User: The target is a SET domain-containing protein from Pentapetalae.

Target sequence: MANPEAKLETFLQWLQANRVELRGCNIKYCDSRKGFGIFSDKDVSDGIMLVVPLELAITPMRVLQDPFLGPECRALFEEGDVDDRFLMMLFLTVERLRKGSLWKPYLDMLPTTFGNTLWFSEEELQELRGTNLYRATELQKKSLLNLYETKVKDLAKKLLNLDGDSEIEVCFEDFLWANSVFWSRALNIPMPRSYVFPEMQDVHQSGTPEADKKGYSISLM

Starting minibinder: SVQVYVLFFDDITGKRGGKELPVVIVTDDDVDVDDVDADAVLVVRYDEERNAIVVEVRVKKRR

A model of the two together, with the target as the first chain:
Amino acid sequence: MANPEAKLETFLQWLQANRVELRGCNIKYCDSRKGFGIFSDKDVSDGIMLVVPLELAITPMRVLQDPFLGPECRALFEEGDVDDRFLMMLFLTVERLRKGSLWKPYLDMLPTTFGNTLWFSEEELQELRGTNLYRATELQKKSLLNLYETKVKDLAKKLLNLDGDSEIEVCFEDFLWANSVFWSRALNIPMPRSYVFPEMQDVHQSGTPEADKKGYSISLM
Amino acid sequence: SVQVYVLFFDDITGKRGGKELPVVIVTDDDVDVDDVDADAVLVVRYDEERNAIVVEVRVKKRR
């Protein structure tokens, strides 16, 4: 078992280095399935217990603004082949596997396995046979496997190759992990339009042709 | 405003057990803590002045 106190110390140093504020709360190890959690331990005058600078937030914009895969992912998104949830899962798949992720201390805090039925062994699944849960699990697995085979494997490989990590294989289990992280931790939050459509805010810094190259906008709604 | 998915830290999404820690997580800043079936509400929202995602705790006042 990895040393959870060492992981926690690395994570807390990373939070401080990135100007994340923990106010009146602490982070504790829960168990191997839940990992770590945030616990309130005293009142804070304005009620704000956590502040995460927007630049550190993990959002679909991380993928859509990638200079090499962004245009391809935007095309898929505009055609309706993938959605913003897919982009999040793709990002998570790649970032966990890369050697040099900026989010490594956060990713190392996440569970490596999950207790949902997608993670059951075949033996465990047979105990559910004849139930609606069994059918739903099998349909969900089939859907995820198809998405992995037709889109994720190749796209994730492309992203890994950009950093010289071409020897890293992308397996279905890597995508399954990303899917489980997403559904357990993602929240859908209202954001200003300028965050989603940087052309409206980035006119002065638009030295990057890709942001303005085709003059099209991308809707995440 | 535009709805955007943001990944959050483990267990803040309501993985806490038991009635002694009933907390509801919401993304709507207009939620009244007195209208929820819980002792506290965690509001996850964008804070324009900080240019940051914040978690705000709103606690029911006991009589």

All structures and binding effects here are computed predictions, not measurements.

Take V6I/L7F. Both residues pair with the target's backbone from the binder's first strand. Val6 touches target Ile189, and Leu7 lies against Ile58, Met88, Leu92 and Phe182, among others. Does binding rise?

Model: No, predicted binding stays flat, so the starting design remains the current lead. Ile6 adds packing on target Leu187, while Phe7 keeps leucine's neighbours but loses its backbone hydrogen bond. This greasy patch seems to accept extra bulk without rewarding it.

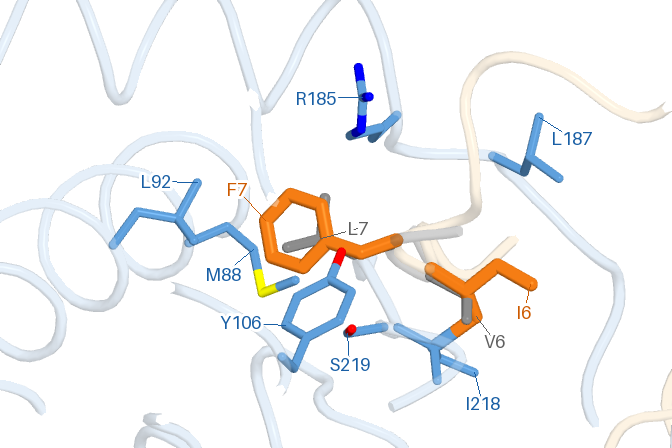
V6I/L7F near target Met88, Leu92 and Leu187, with old side chains gray, new ones orange and target residues blue. Dashes in these pictures mark polar contacts in a single prediction; only those that persist from model to model count as bonds in the text.

User: L7K/R45M puts a charge at that same Leu7 and replaces strand residue Arg45, which only grazes target Ile48 and Ile189. Is this mutant worse than the current lead?

Model: No, they are predicted to be comparable. The binder shifts, Lys7 merely brushes target Tyr106 and Arg185, and Met45 brushes Ile189. The contacts don't explain why leaving the hydrophobic patch costs so little.

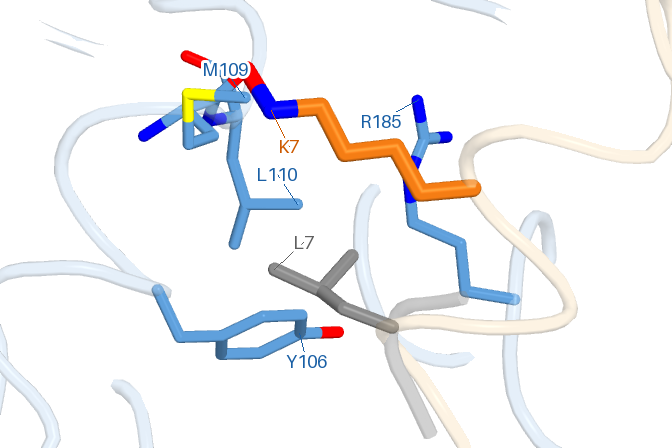
L7K near target Tyr106 and Arg185, with the old binder laid onto the new pose.

User: In the binder's fourth strand, Val54 rests on target Ile48 and Val51, while Glu56 hardly reaches Asp46, Gly47 and Ile48. What's the likely effect of V54N/E56W?

Model: Likely no real change in binding. Polar Asn54 loosens its hold as Trp56 settles on target Ile48, so the edits may offset each other.

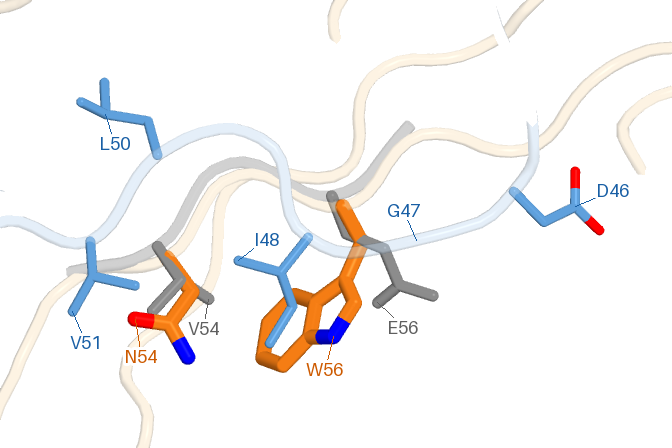
V54N/E56W beside target Ile48, Leu50 and Val51.

User: Strand residue Val4 touches target Thr59 and Met191, and Val57, on another strand, touches Met49. I claim V4I/V57G binds better than the current lead. Do you agree?

Model: I disagree; the prediction is about equal. Ile4 extends to target Tyr195, while Gly57 gives up Met49. Both keep their backbone hydrogen bonds, which may matter more here than the side chains.

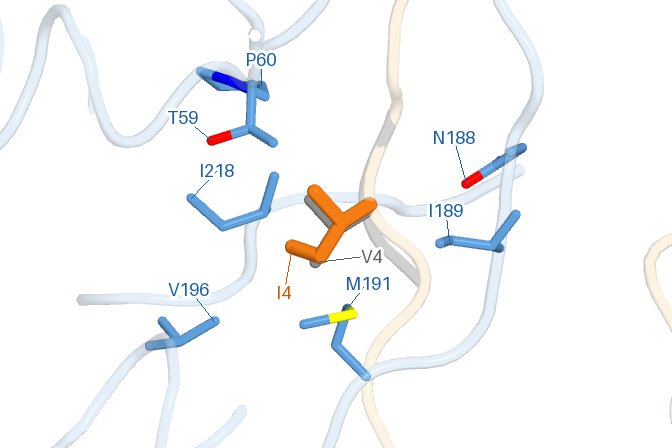
V4I near target Thr59, Ile189 and Met191.

User: Binder Gln3 lies on target Pro190. Phe8, in the loop after the first strand, packs on Leu187 and hydrogen-bonds through its backbone to Tyr106 and Arg185. Which way does Q3N/F8L move binding?

Model: Neither way, by prediction. Asn3 moves to target Asn188, and Leu8 loses the Tyr106 bond but keeps the other contacts. An aromatic ring appears unnecessary for covering Leu187.

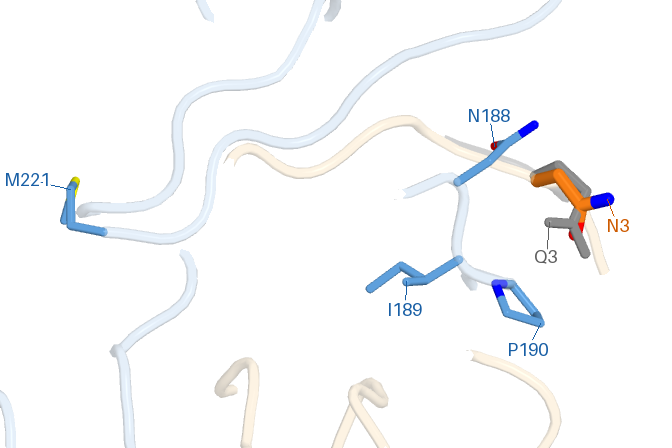
Q3N near target Asn188 and Pro190.

User: F8Y/A52I changes the same Phe8, along with strand residue Ala52, which touches target Pro53. Does binding increase?

Model: No, it is expected to stay level. Tyr8 packs on target Arg185 and Leu187 but loses both backbone bonds, and Ile52 moves onto Val51 and Val52. New packing may simply balance what is lost.

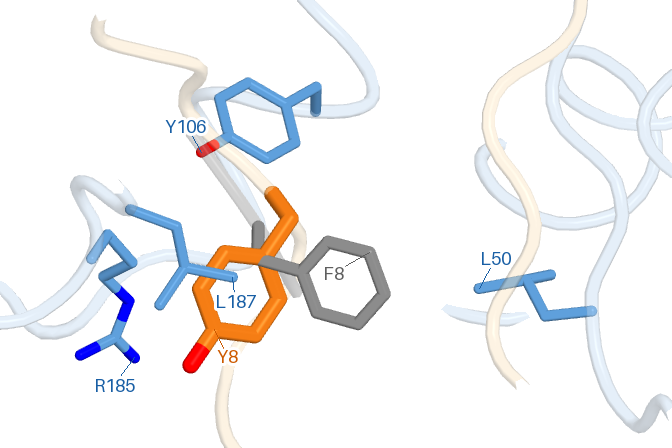
F8Y near target Tyr106, Arg185 and Leu187.

User: Strand residue Val2 touches target Arg193 and Val196, and loop residue Phe9 touches Phe11, Ile27 and Ile38. Is V2F/F9L a weaker binder than the current lead?

Model: No, the two look alike in the predictions. Phe2 adds target Phe197, and Leu9 trades Ile38 for Tyr106, Met109 and a backbone bond to Arg185. Both sites seem to take hydrophobic side chains of different sizes.

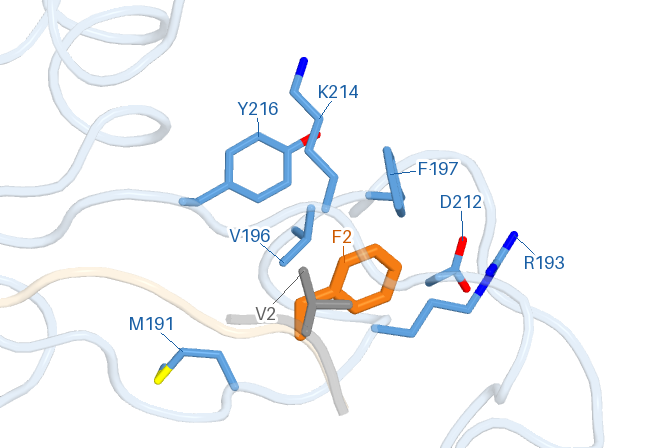
V2F near target Arg193, Val196 and Phe197.

User: Loop residue Asp10 lies against target Arg185, and binder Arg45 skims Ile48 and Ile189. What should I expect from D10A/R45F?

Model: Probably no real change in binding. Ala10 touches target Gly37 instead, and Phe45 finds no lasting partner. Neither original charge appears essential.

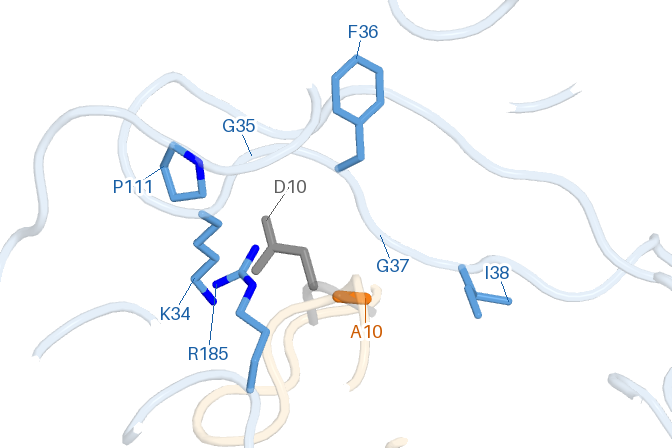
D10A near target Gly37 and Arg185.

User: D10L/V59F again replaces Asp10 beside target Arg185, plus Val59, a fourth-strand residue with no stable target contact. Suppose I say it beats the current lead.

Model: I'd disagree, as predicted binding is about the same. Leu10 packs on target Ile27 and Ile38, and Phe59 reaches Val44 and Ser45, with a backbone bond to Asp46. Binder Phe9 loses Ile38, so the loop may partly be swapping one contact for another.

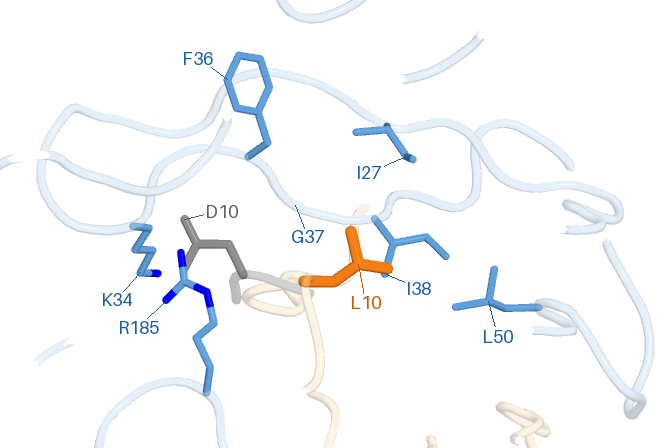
D10L near target Ile27, Ile38 and Arg185.

User: F9W/D10S changes both loop neighbours: Phe9, on target Phe11, Ile27 and Ile38, and Asp10, on Arg185. In which direction does binding go?

Model: No shift is predicted, so the starting design still leads. Trp9 adds target Tyr106 and a backbone bond to Arg185, while Ser10 hydrogen-bonds to the backbone of Phe36 and Gly37. The contacts don't show why these additions bring no benefit.

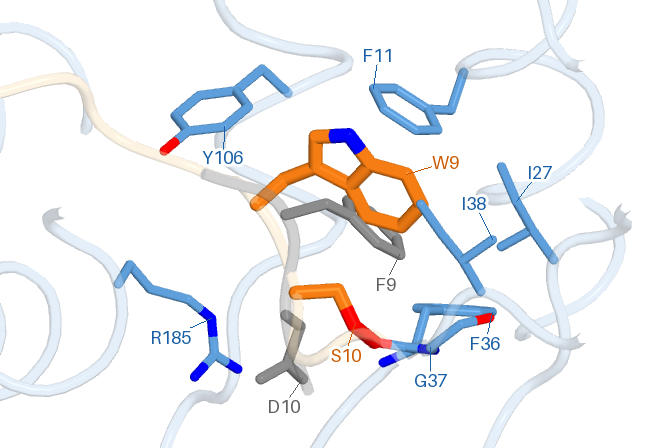
F9W/D10S among target Phe11, Phe36, Gly37, Ile38 and Tyr106.

User: Binder Val23, in the second strand, has no steady partner. Loop residue Arg50 touches target Val51 and forms a salt bridge with Asp46, but sits near positively charged Arg23. Does binding rise after V23T/R50I?

Model: Yes, it is predicted to rise, and this mutant becomes the current lead. Thr23 stays off the interface, and Ile50 only brushes target Val51, shedding both the attraction and the repulsion. Elsewhere, binder Ile12 and Thr13 reach target Ser184, and Val4 reaches Tyr195. The gain may be indirect, and neither edit can be credited alone.

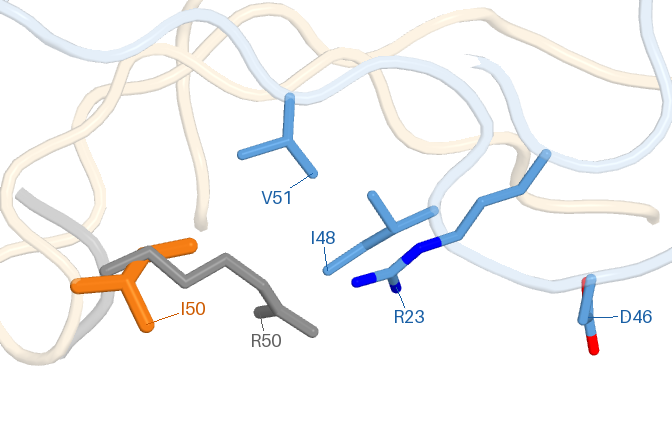
R50I near target Arg23, Asp46 and Val51.

User: Strand residue Tyr5 packs on target Asp84, Arg85, Phe182 and Asn188. Binder Asn51 packs on target Leu54 and pairs with its backbone. Is Y5A/N51Y worse than the current lead?

Model: Yes, far worse in the predictions, so it is dropped. The binder shifts, Ala5 retains only target Phe182, and Tyr51 has no stable contact. Losing a broad aromatic contact and a backbone pairing together plausibly unseats two strands, though their shares can't be separated.

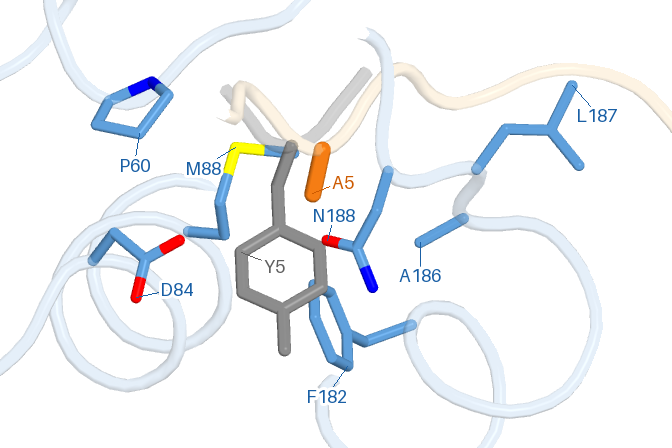
Y5A near target Asp84, Phe182 and Asn188.

User: Loop residue Gly14 has no regular partner. In the current lead, binder Val59 touches target Val44 and Ser45, with a backbone bond to Asp46. What's the likely effect of G14V/V59L?

Model: Likely a gain in binding, and both edits carry forward into the current lead. Val14 packs on target Ser40, Val44 and Met49, while Leu59 keeps valine's contacts and adds packing on Asp46. Together they probably bury more of the nonpolar surface around Val44, and replacing glycine may also steady the loop.

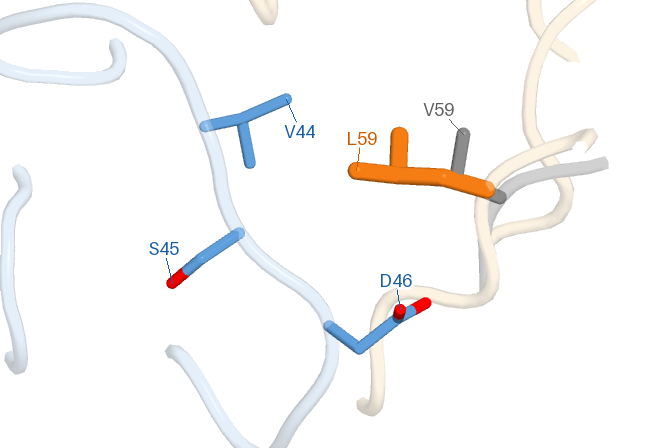
V59L beside target Val44, Ser45 and Asp46.

User: Loop residue Thr13 touches target Phe39 and pairs with the backbone of Ile38 and Ser40. Binder Ala52 now only skims the target from Val51 to Leu54. My claim is that T13R/A52Y binds better than the current lead. Agree?

Model: No, it is predicted to bind worse and is set aside. Arg13 keeps threonine's contacts but brings a positive charge near target Lys34. Tyr52 packs on target Val51, Val52 and Pro53, while binder Ile50 loses Val51. Repulsion is a plausible cause, though the large ring may contribute.

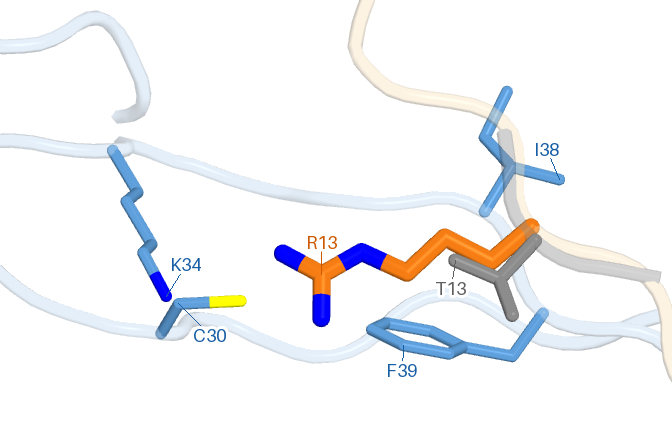
T13R near target Lys34, Ile38 and Phe39.

User: Binder Asp10 now forms a salt bridge with target Arg185, and Lys15, in the same loop, bonds through its backbone to Ser40 and Val44. Which way does D10Q/K15D take binding?

Model: The computed binding holds steady, and the current lead stays. Gln10 swaps the salt bridge for a hydrogen bond to the backbone of target Ser184. Asp15 keeps both backbone bonds, which may be why reversing the charge is tolerated.

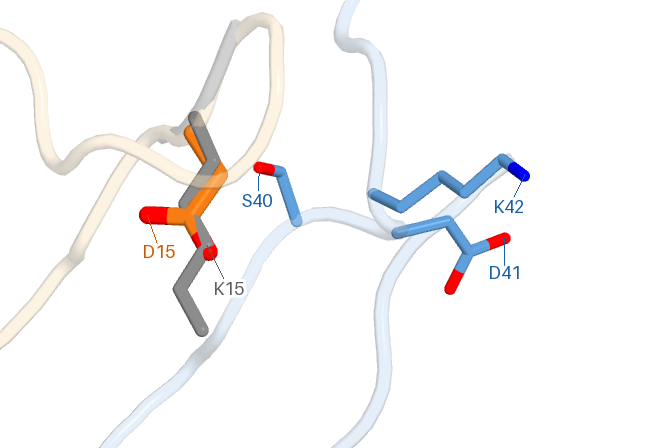
K15D near target Ser40, Asp41 and Lys42.

User: Binder Tyr5 touches target Pro60, Asp84, Arg85, Phe182 and Asn188, and Leu59 covers Val44, Ser45 and Asp46. Does Y5F/L59Y raise binding?

Model: No, predicted binding falls, so neither edit is kept. Tyr59 preserves leucine's contacts and adds a hydrogen bond to the backbone of target Val44. Phe5, however, leaves tyrosine's site and only grazes residues such as Ile58 and Met88. The hydroxyl may help seat the ring by polar Asp84 and Arg85, although Y5F is not tested alone.

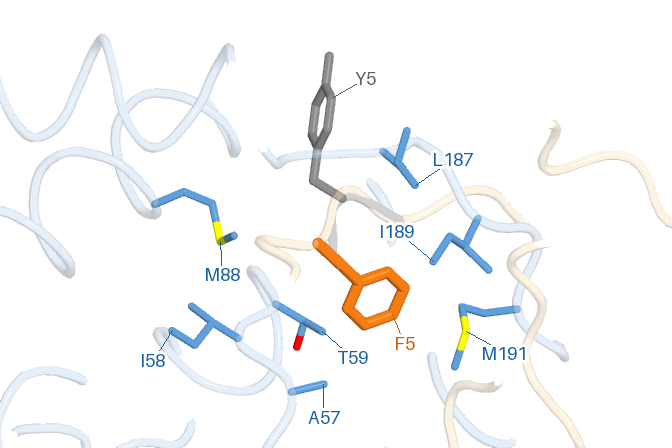
Y5F near target Ile58, Thr59, Met88 and Leu187.

User: D10L/I50R replaces two binder loop residues: Asp10, salt-bridged to target Arg185, and Ile50, which rests on Val51. Is this mutant worse than the current lead?

Model: No, it is predicted to be better and takes the lead. Leu10 packs on target Phe11 and Ile38, and binder Phe9 gains Trp14. Arg50 keeps Val51 and is again near Arg23, so that repulsion seems an unlikely explanation for the earlier gain. Better hydrophobic burial of the loop may help, but D10L was neutral alongside V59F, so its value may depend on the other edits.

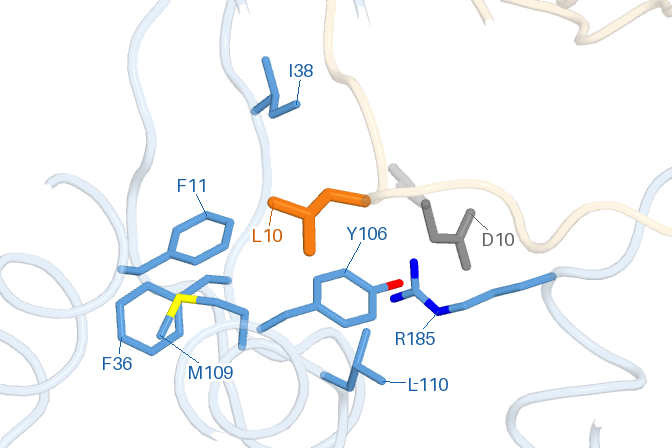
D10L near target Phe11, Ile38 and Arg185.

User: Which design is best overall, and what does this target want?

Model: The best is that last mutant, which carries D10L/G14V/V23T/V59L, with Arg50 restored. Its interface is modelled with confidence, and its predicted binding is far better than the starting design's.

Final sequence: SVQVYVLFFLDITVKRGGKELPTVIVTDDDVDVDDVDADAVLVVRYDEERNAIVVEVRLKKRR

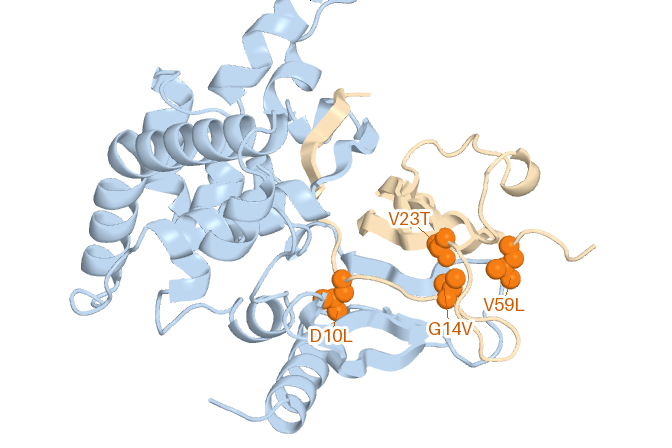
The final complex, with the target pale blue, the binder pale orange and side chains that differ from the start as orange spheres.

The predictions favor a binder that pairs with the target's backbone along several stretches. Binder Val2, Val4 and Val6 run beside target Leu187 to Met191, Asn51 to Val57 follow target Gly47 to Leu54, and the loop from Asp11 to Gly18 follows target Ile38 to Val44.

On that framework, they favor tyrosine at binder position 5, against target Asp84, Arg85 and Phe182. They also favor hydrophobic side chains at positions 9 and 10 near target Phe11, and medium aliphatic ones at 14 and 59 around target Val44. Binder positions 2, 4, 6 and 8 accept other largely nonpolar residues with little predicted change.

The predictions argue against replacing Tyr5, placing a positive charge at 13 near target Lys34, or putting tyrosine at 51, 52 or 59. Each warning comes from paired edits, so no single substitution is shown to be the cause.